The starting design is a 94-residue helical minibinder set against RsfS, a ribosomal silencing factor from Gammaproteobacteria.

Target sequence: MNLVDFLVNKLDDLKGTDILTLDVRGKSSITDHMILCTGTSSRHVMSLAQKLIDESKQAGVETFGEEGKATADWVVVDFGQAIVHIMQADSREMYQLEKLWG

Starting design: PSVRQLELLLYGLSAWLALLLGAVGRVIYRERGEAVLEEHERLARRQLAGDEEAGRELIEHLRRNVEPMVTREVQQLVEAFFEARRALEEARRQ

In silico complex, binder last:
Amino acid sequence: MNLVDFLVNKLDDLKGTDILTLDVRGKSSITDHMILCTGTSSRHVMSLAQKLIDESKQAGVETFGEEGKATADWVVVDFGQAIVHIMQADSREMYQLEKLWG
Amino acid sequence: PSVRQLELLLYGLSAWLALLLGAVGRVIYRERGEAVLEEHERLARRQLAGDEEAGRELIEHLRRNVEPMVTREVQQLVEAFFEARRALEEARRQ
Repeated sequence: MNLVDFLVNKLDDLKGTDILTLDVRGKSSITDHMILCTGTSSRHVMSLAQKLIDESKQAGVETFGEEGKATADWVVVDFGQAIVHIMQADSREMYQLEKLWG
Repeated sequence: PSVRQLELLLYGLSAWLALLLGAVGRVIYRERGEAVLEEHERLARRQLAGDEEAGRELIEHLRRNVEPMVTREVQQLVEAFFEARRALEEARRQ
């Protein structure tokens, strides 16, 4: 199973919504794909992020960094060839990453 | 946008920018070594703390040390970060 499919399946299992994958090759210098996911609350965003990281480690998928857990409104996790953005709806609508990278 | 919405936007941009600068720092260390990385980290910390001059210095440092595409990507996020900070300051005055 490729990295993107693995991450999307895990986010879906954890009840993340509005999951969108953007191919950013040629647009980003640090990754190949961005995966956007909406969580319903700060607690849900934190749970999505932490469980994704933990389950990825159990599957032998390396993480290279994570930021944003202090507020749990917009958390980013770097898996190398993919970066996952887990956001509450307000942040998702305000910044609209899919317009910038889509 | 409300003050609260701008605060959350700024916190999210800060998180994304910190992650990007970490990834760029790993490239710098691999390709240019520890001394160049130390300067990158110093400027990045000051920029993330809201120092606009450090932001300009960071971009110039990147222009000398990494590919132009990398520099442009960082520059776009740094610009968005400071734009959000200015918008928040304006919203709080009203």

All structures and binding effects here are model predictions, so experiments might show something different.

Binder helix 1 supplies most of the interface. Near its start, L8, L9, Y11 and L13 lie against target T71, D73, W74, M94 and Y95. In its middle, W16 and L19 rest on the target's strands, and further along, R26 forms a salt bridge with target D78. Binder helix 4 adds a second patch, where M69 and E73 meet the target loop from G26 to S29. This design is the first baseline, and any mutant that outranks the baseline replaces it.

## Mutant 1: L9W and A15H

Our calculations indicate that L9W with A15H disfavors complex formation. In the baseline, binder L9 lies against target M94 and Y95, and A15 against target E67. Both replacements are bulkier and may crowd helix 1 away from the surface. The mutant has no reliable modelled pose, and this pairing cannot separate the two edits.

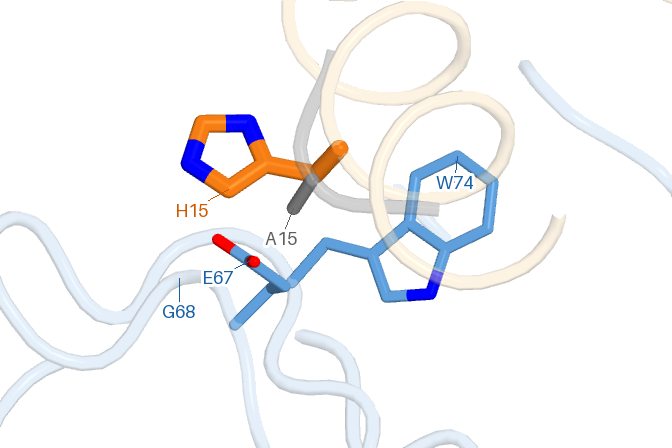
A15H near target E67, G68 and W74, with the old side chain in gray, the new one in orange and target residues in blue. Dashes in these pictures mark polar contacts in a single prediction; the description keeps to bonds found in a majority of the models.

## Mutant 2: E73I

Set against the baseline, the E73I mutant shows inferior predicted binding. Binder E73 hydrogen-bonds to target S28 and the backbone of S29, and also touches target W101. Isoleucine's side chain cannot form those bonds, which probably loosens helix 4 from the loop, although its own placement is uncertain.

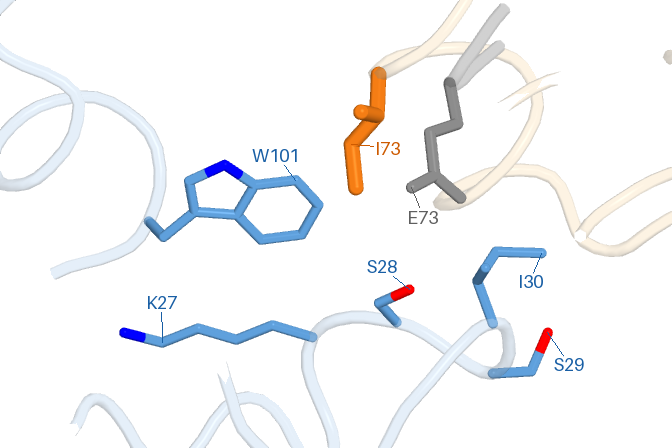
E73I beside target K27, S28, S29, I30 and W101.

## Mutant 3: L20I

L20I probably leaves the binder holding the target less tightly, according to the prediction. Binder L20 rests on target I30. Isoleucine keeps the size and hydrophobicity but branches closer to the backbone, so it may fit that contact, or the helix, less well. No dependable pose is available to settle the cause.

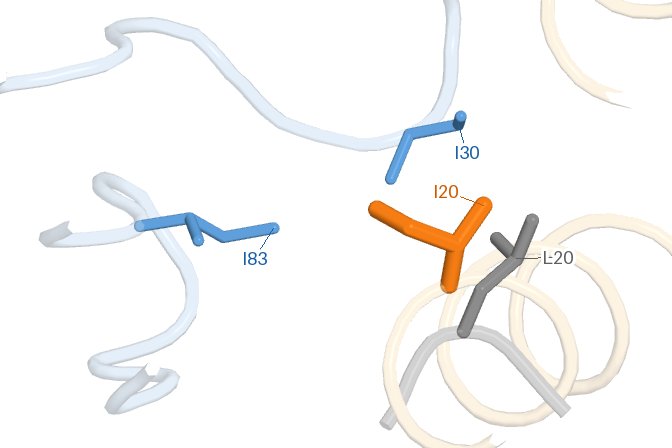
L20I with target I30 and I83.

## Mutant 4: G12L

As far as modelled binding goes, G12L is detrimental. Binder G12 only grazes target W74, which might suggest a gap to fill. Yet the leucine mutant cannot be placed with confidence. One reading is that the absence of a side chain lets helix 1 approach the tryptophan closely.

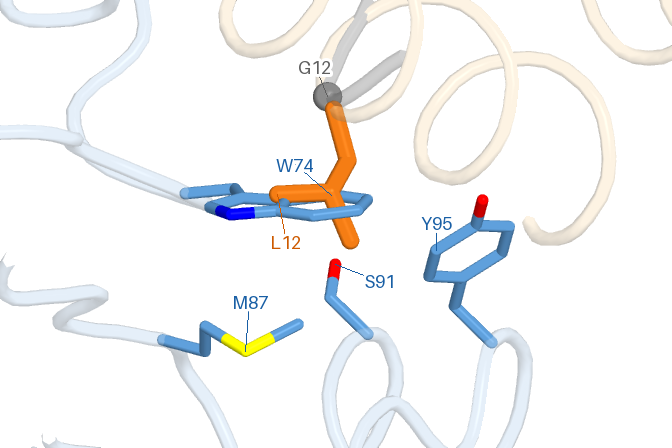
G12L laid onto the baseline's pose, with target W74, M87, S91 and Y95.

## Mutant 5: L13F

L13F likely disfavors formation of the computed complex. Binder L13 sits against two target aromatics, W74 and Y95. A third ring could in principle pack with them, but no clear arrangement emerges. The larger, flatter phenylalanine may not fit the space that leucine occupies.

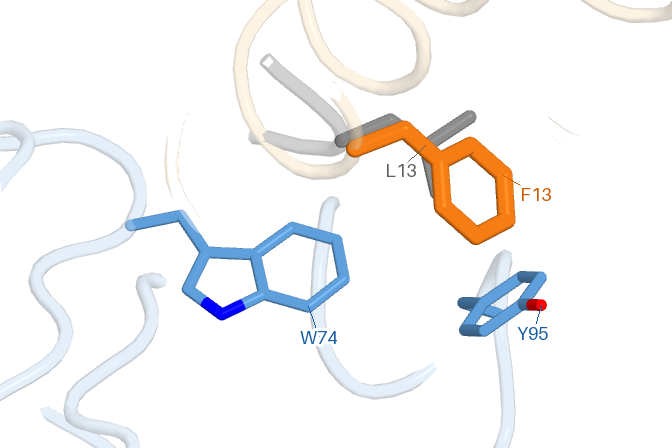
L13F next to target W74 and Y95.

## Mutant 6: W16V and M69Q

With W16V and M69Q, the modelled complex seems more loosely bound. Binder W16 covers target M34, I83 and H85, while M69 lies along target G26, K27 and S28. Valine offers far less surface than tryptophan, and glutamine is more polar than methionine. Either could cost packing, and the mutant's own contacts remain unresolved.

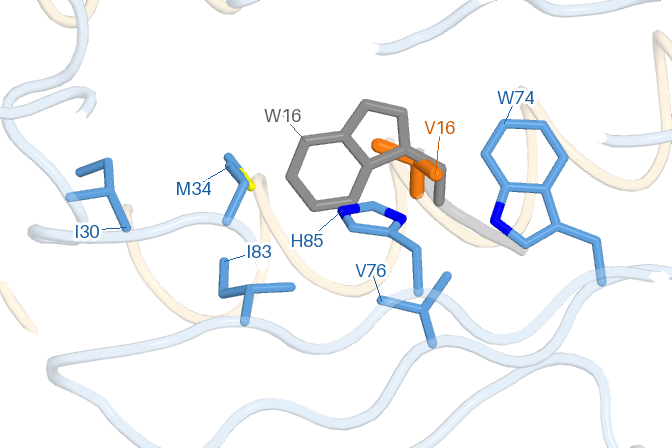
W16V among target I30, M34, W74, V76, I83 and H85.

## Mutant 7: G12P

Our calculations indicate that G12P works against complex formation. The glycine's faint contact with target W74 gives way to an uncertain binding mode. Proline adds bulk where space may be short, and it also lacks the backbone NH that a residue within a helix normally uses for hydrogen bonding.

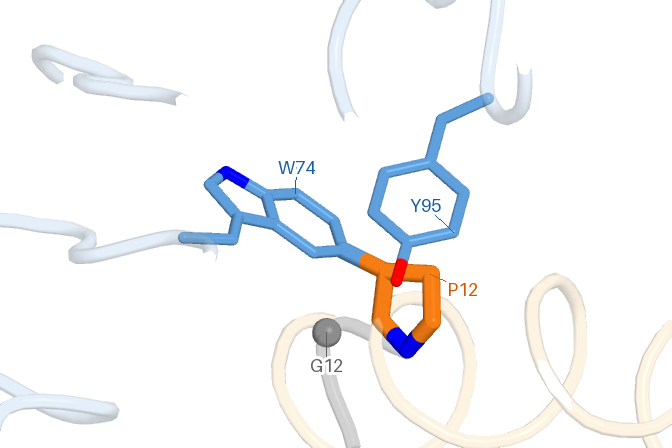
G12P near target W74 and Y95.

## Mutant 8: A15Y and L77F

The mutant carrying A15Y and L77F falls below the baseline in predicted binding. Binder A15 sits against target E67, and L77 on helix 4 just brushes target Y95. Either new ring might be too large for its site, but with two edits and no trustworthy pose, neither can be singled out.

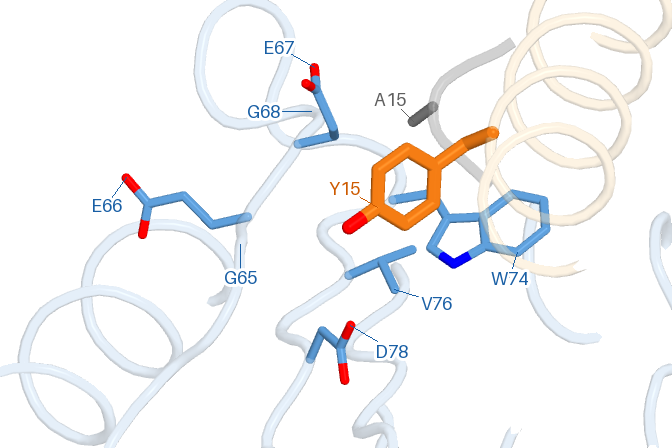
A15Y with target G65, E66, E67, G68, W74, V76 and D78.

## Mutant 9: G12Q

G12Q is expected to leave the binder less tightly attached. Glutamine is flexible, polar and comfortable in a helix, yet it finds no convincing position near target W74. Since leucine and proline also lose ground here, size looks like the shared problem.

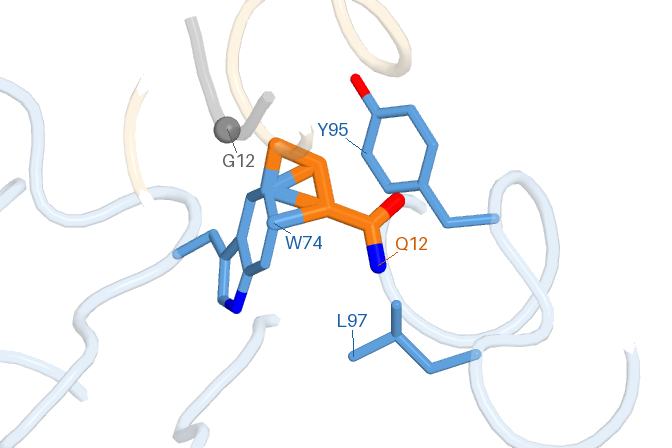
G12Q beside target W74, Y95 and L97.

## Mutant 10: A15H

For predicted binding, A15H alone is detrimental. The alanine's methyl group lies against target E67, whereas the histidine mutant has no well-defined fit. Histidine can pair with a carboxylate, but there may be too little room here. This edit could account for the loss in mutant 1, leaving the effect of L9W unknown.

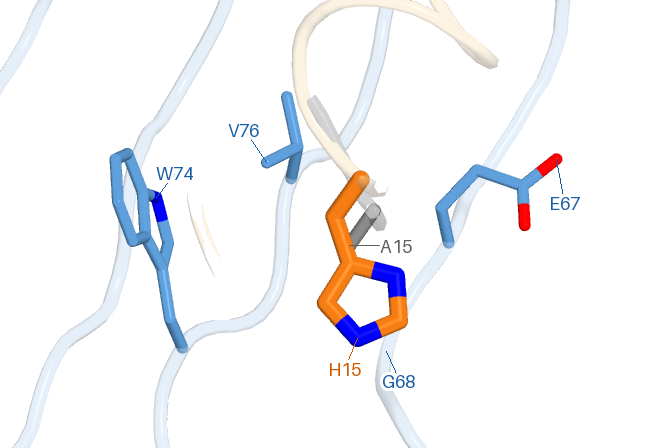
A15H with target E67, G68, W74 and V76.

## Mutant 11: L8M and E73A

L8M with E73A likely disfavors the modelled complex. Binder L8 touches target D73, and methionine keeps that position nonpolar. Alanine removes the carboxylate that bonds to target S28 and S29. That loss would agree with the E73I result, but the pose is unreliable and L8M may also contribute.

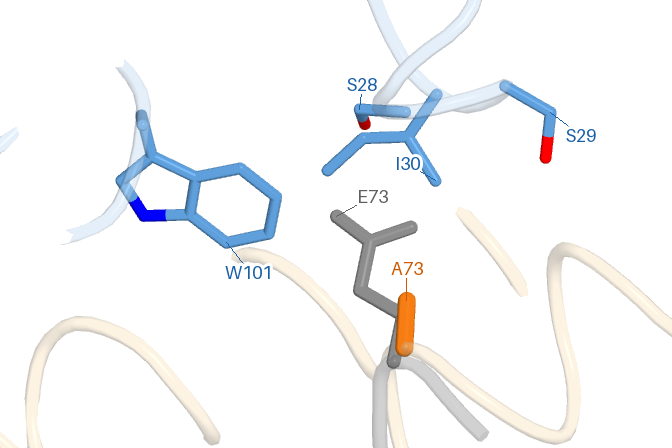
E73A near target S28, S29, I30 and W101.

## Mutant 12: G12Y and A23K

With G12Y and A23K, the computed complex seems more weakly held. Binder G12 lies near target W74, and A23 rests on target I30. Tyrosine may crowd the first site, while lysine brings length and charge to a hydrophobic contact. Neither explanation can be checked without a credible pose. The starting design remains the baseline.

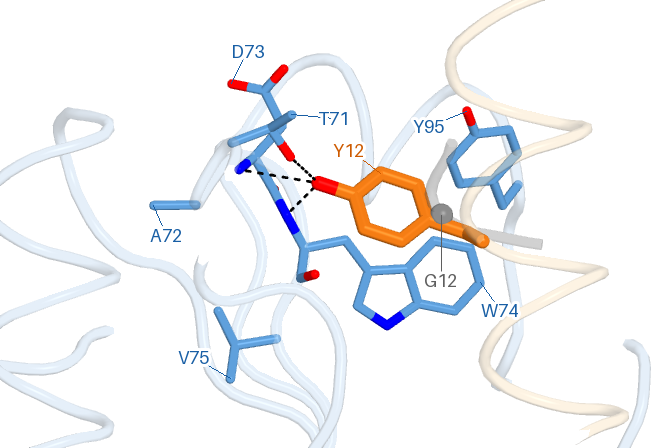
G12Y with target T71, A72, D73, W74, V75 and Y95.

## Mutant 13: L8K

Our calculations indicate that L8K strongly favors complex formation. Like leucine, binder K8 lies against target D73, but it also forms a salt bridge with target D90. Lysine appears to suit this acidic patch because its hydrocarbon stem preserves the packing while its tip supplies a complementary charge.

Elsewhere, binder L19 gains contact with target G65 and I83. Binder Q5, L9 and M69 lose touch with target M94, Y95 and G26, respectively. L8K is carried forward into the new baseline.

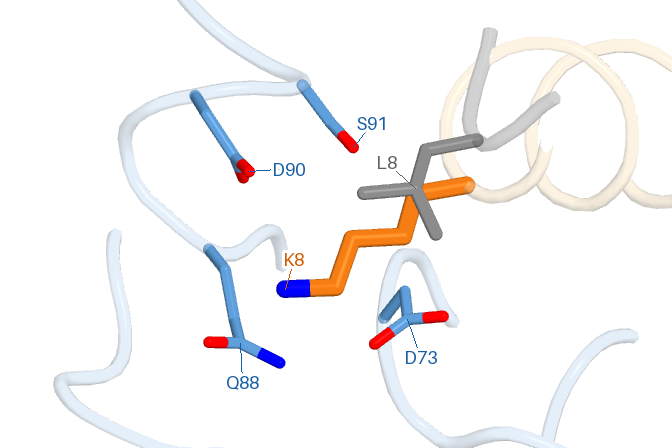
L8K among target D73, Q88, D90 and S91.

## Mutant 14: L6H and W16L

Compared with the new baseline, the mutant with L6H and W16L is far inferior in predicted binding. Binder L6 hardly reaches target M94, whereas W16 now contacts target M34, W74, I83, H85 and L97. Shrinking that broad side chain seems the likelier cause, in line with mutant 6. However, neither mutant isolates position 16 or yields a firm pose. Both edits are dropped.

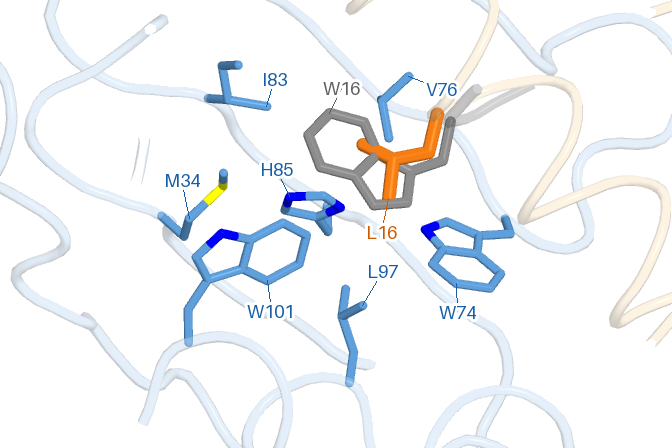
W16L with target M34, W74, V76, I83, H85, L97 and W101.

## Mutant 15: L6Y and L77V

Together, L6Y and L77V are predicted to leave the binder holding the target more tightly. Binder Y6 settles against target M94, which leucine only skimmed, plausibly because the ring reaches further. On helix 4, baseline L77 contacts target Y95, while V77 contacts target W101 instead.

Binder M69 also regains target G26, and W16 loses target L97. The credit cannot be divided between the edits, and both join L8K in the baseline.

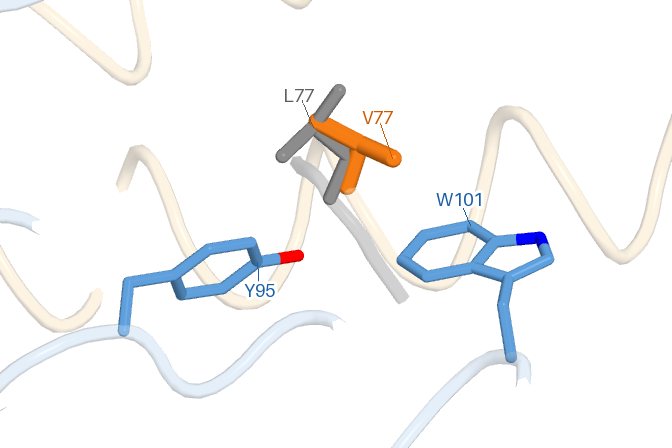
L77V with target Y95 and W101.

## Mutant 16: Y11N

As far as computed binding goes, Y11N is beneficial. Binder Y11 leans on target T71, whereas N11 hydrogen-bonds to target D73. A short amide seems to suit this polar loop better than a large ring does.

Binder R4 also gains a salt bridge with target D73, Q5 meets target D90, and W16 reaches target V76, so part of the benefit may come from helix 1 seating differently. Y11N is kept.

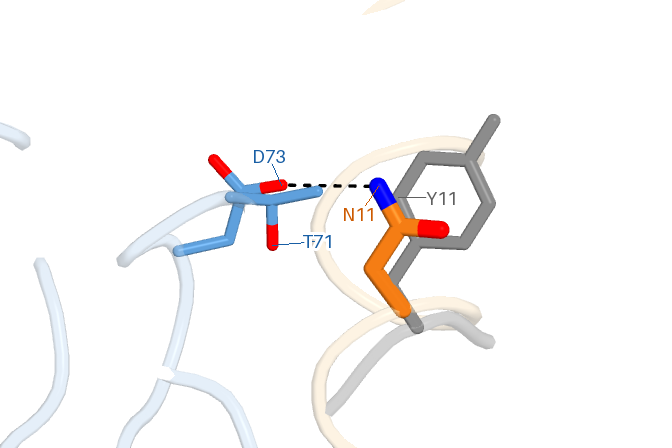
Y11N beside target T71 and D73.

## The best design and what the target favors

The best design of the series carries L6Y, L8K, Y11N and L77V. It ranks far above the start in predicted binding, and its interface is modelled with confidence.

Final design: PSVRQYEKLLNGLSAWLALLLGAVGRVIYRERGEAVLEEHERLARRQLAGDEEAGRELIEHLRRNVEPMVTREVQQVVEAFFEARRALEEARRQ

In the final model, binder K8 also hydrogen-bonds to target Q88, and A80 rests on target Y95. The contact between binder V77 and target W101 does not appear there, so it deserves little weight.

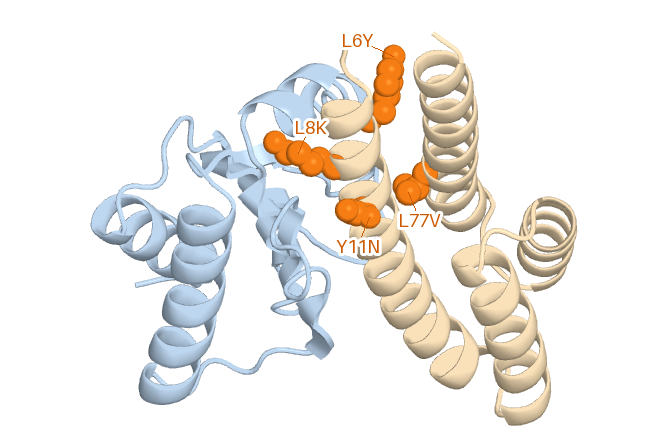
The whole final complex, with the target in pale blue, the binder in pale orange and side chains that differ from the start as orange spheres.

The predictions favor a helix that brings positive charge and hydrogen-bond donors to the target's acidic D73 and D90. Lysine at binder position 8 has the strongest support, followed by asparagine at 11, with R4 adding a salt bridge. Tyrosine at 6, against target M94, and valine at 77 are supported only as a pair.

Along the middle of that helix, they favor hydrophobic side chains of particular shapes: leucine at 13 against target W74 and Y95, leucine at 20 against target I30 and, on the evidence of paired edits, tryptophan at 16 across the strands. Binder L19 and R26 extend this surface to target D78, though neither is varied here. On helix 4, they favor glutamate at 73 for hydrogen bonds to target S28 and S29, with M69 lying alongside the same loop.

The predictions argue against making binder position 73 nonpolar, shrinking W16, or assuming that similar hydrophobic residues are interchangeable at 13 and 20. They also argue against bulk at 12 and 15, where glycine and alanine appear to let the helix lie close to the target.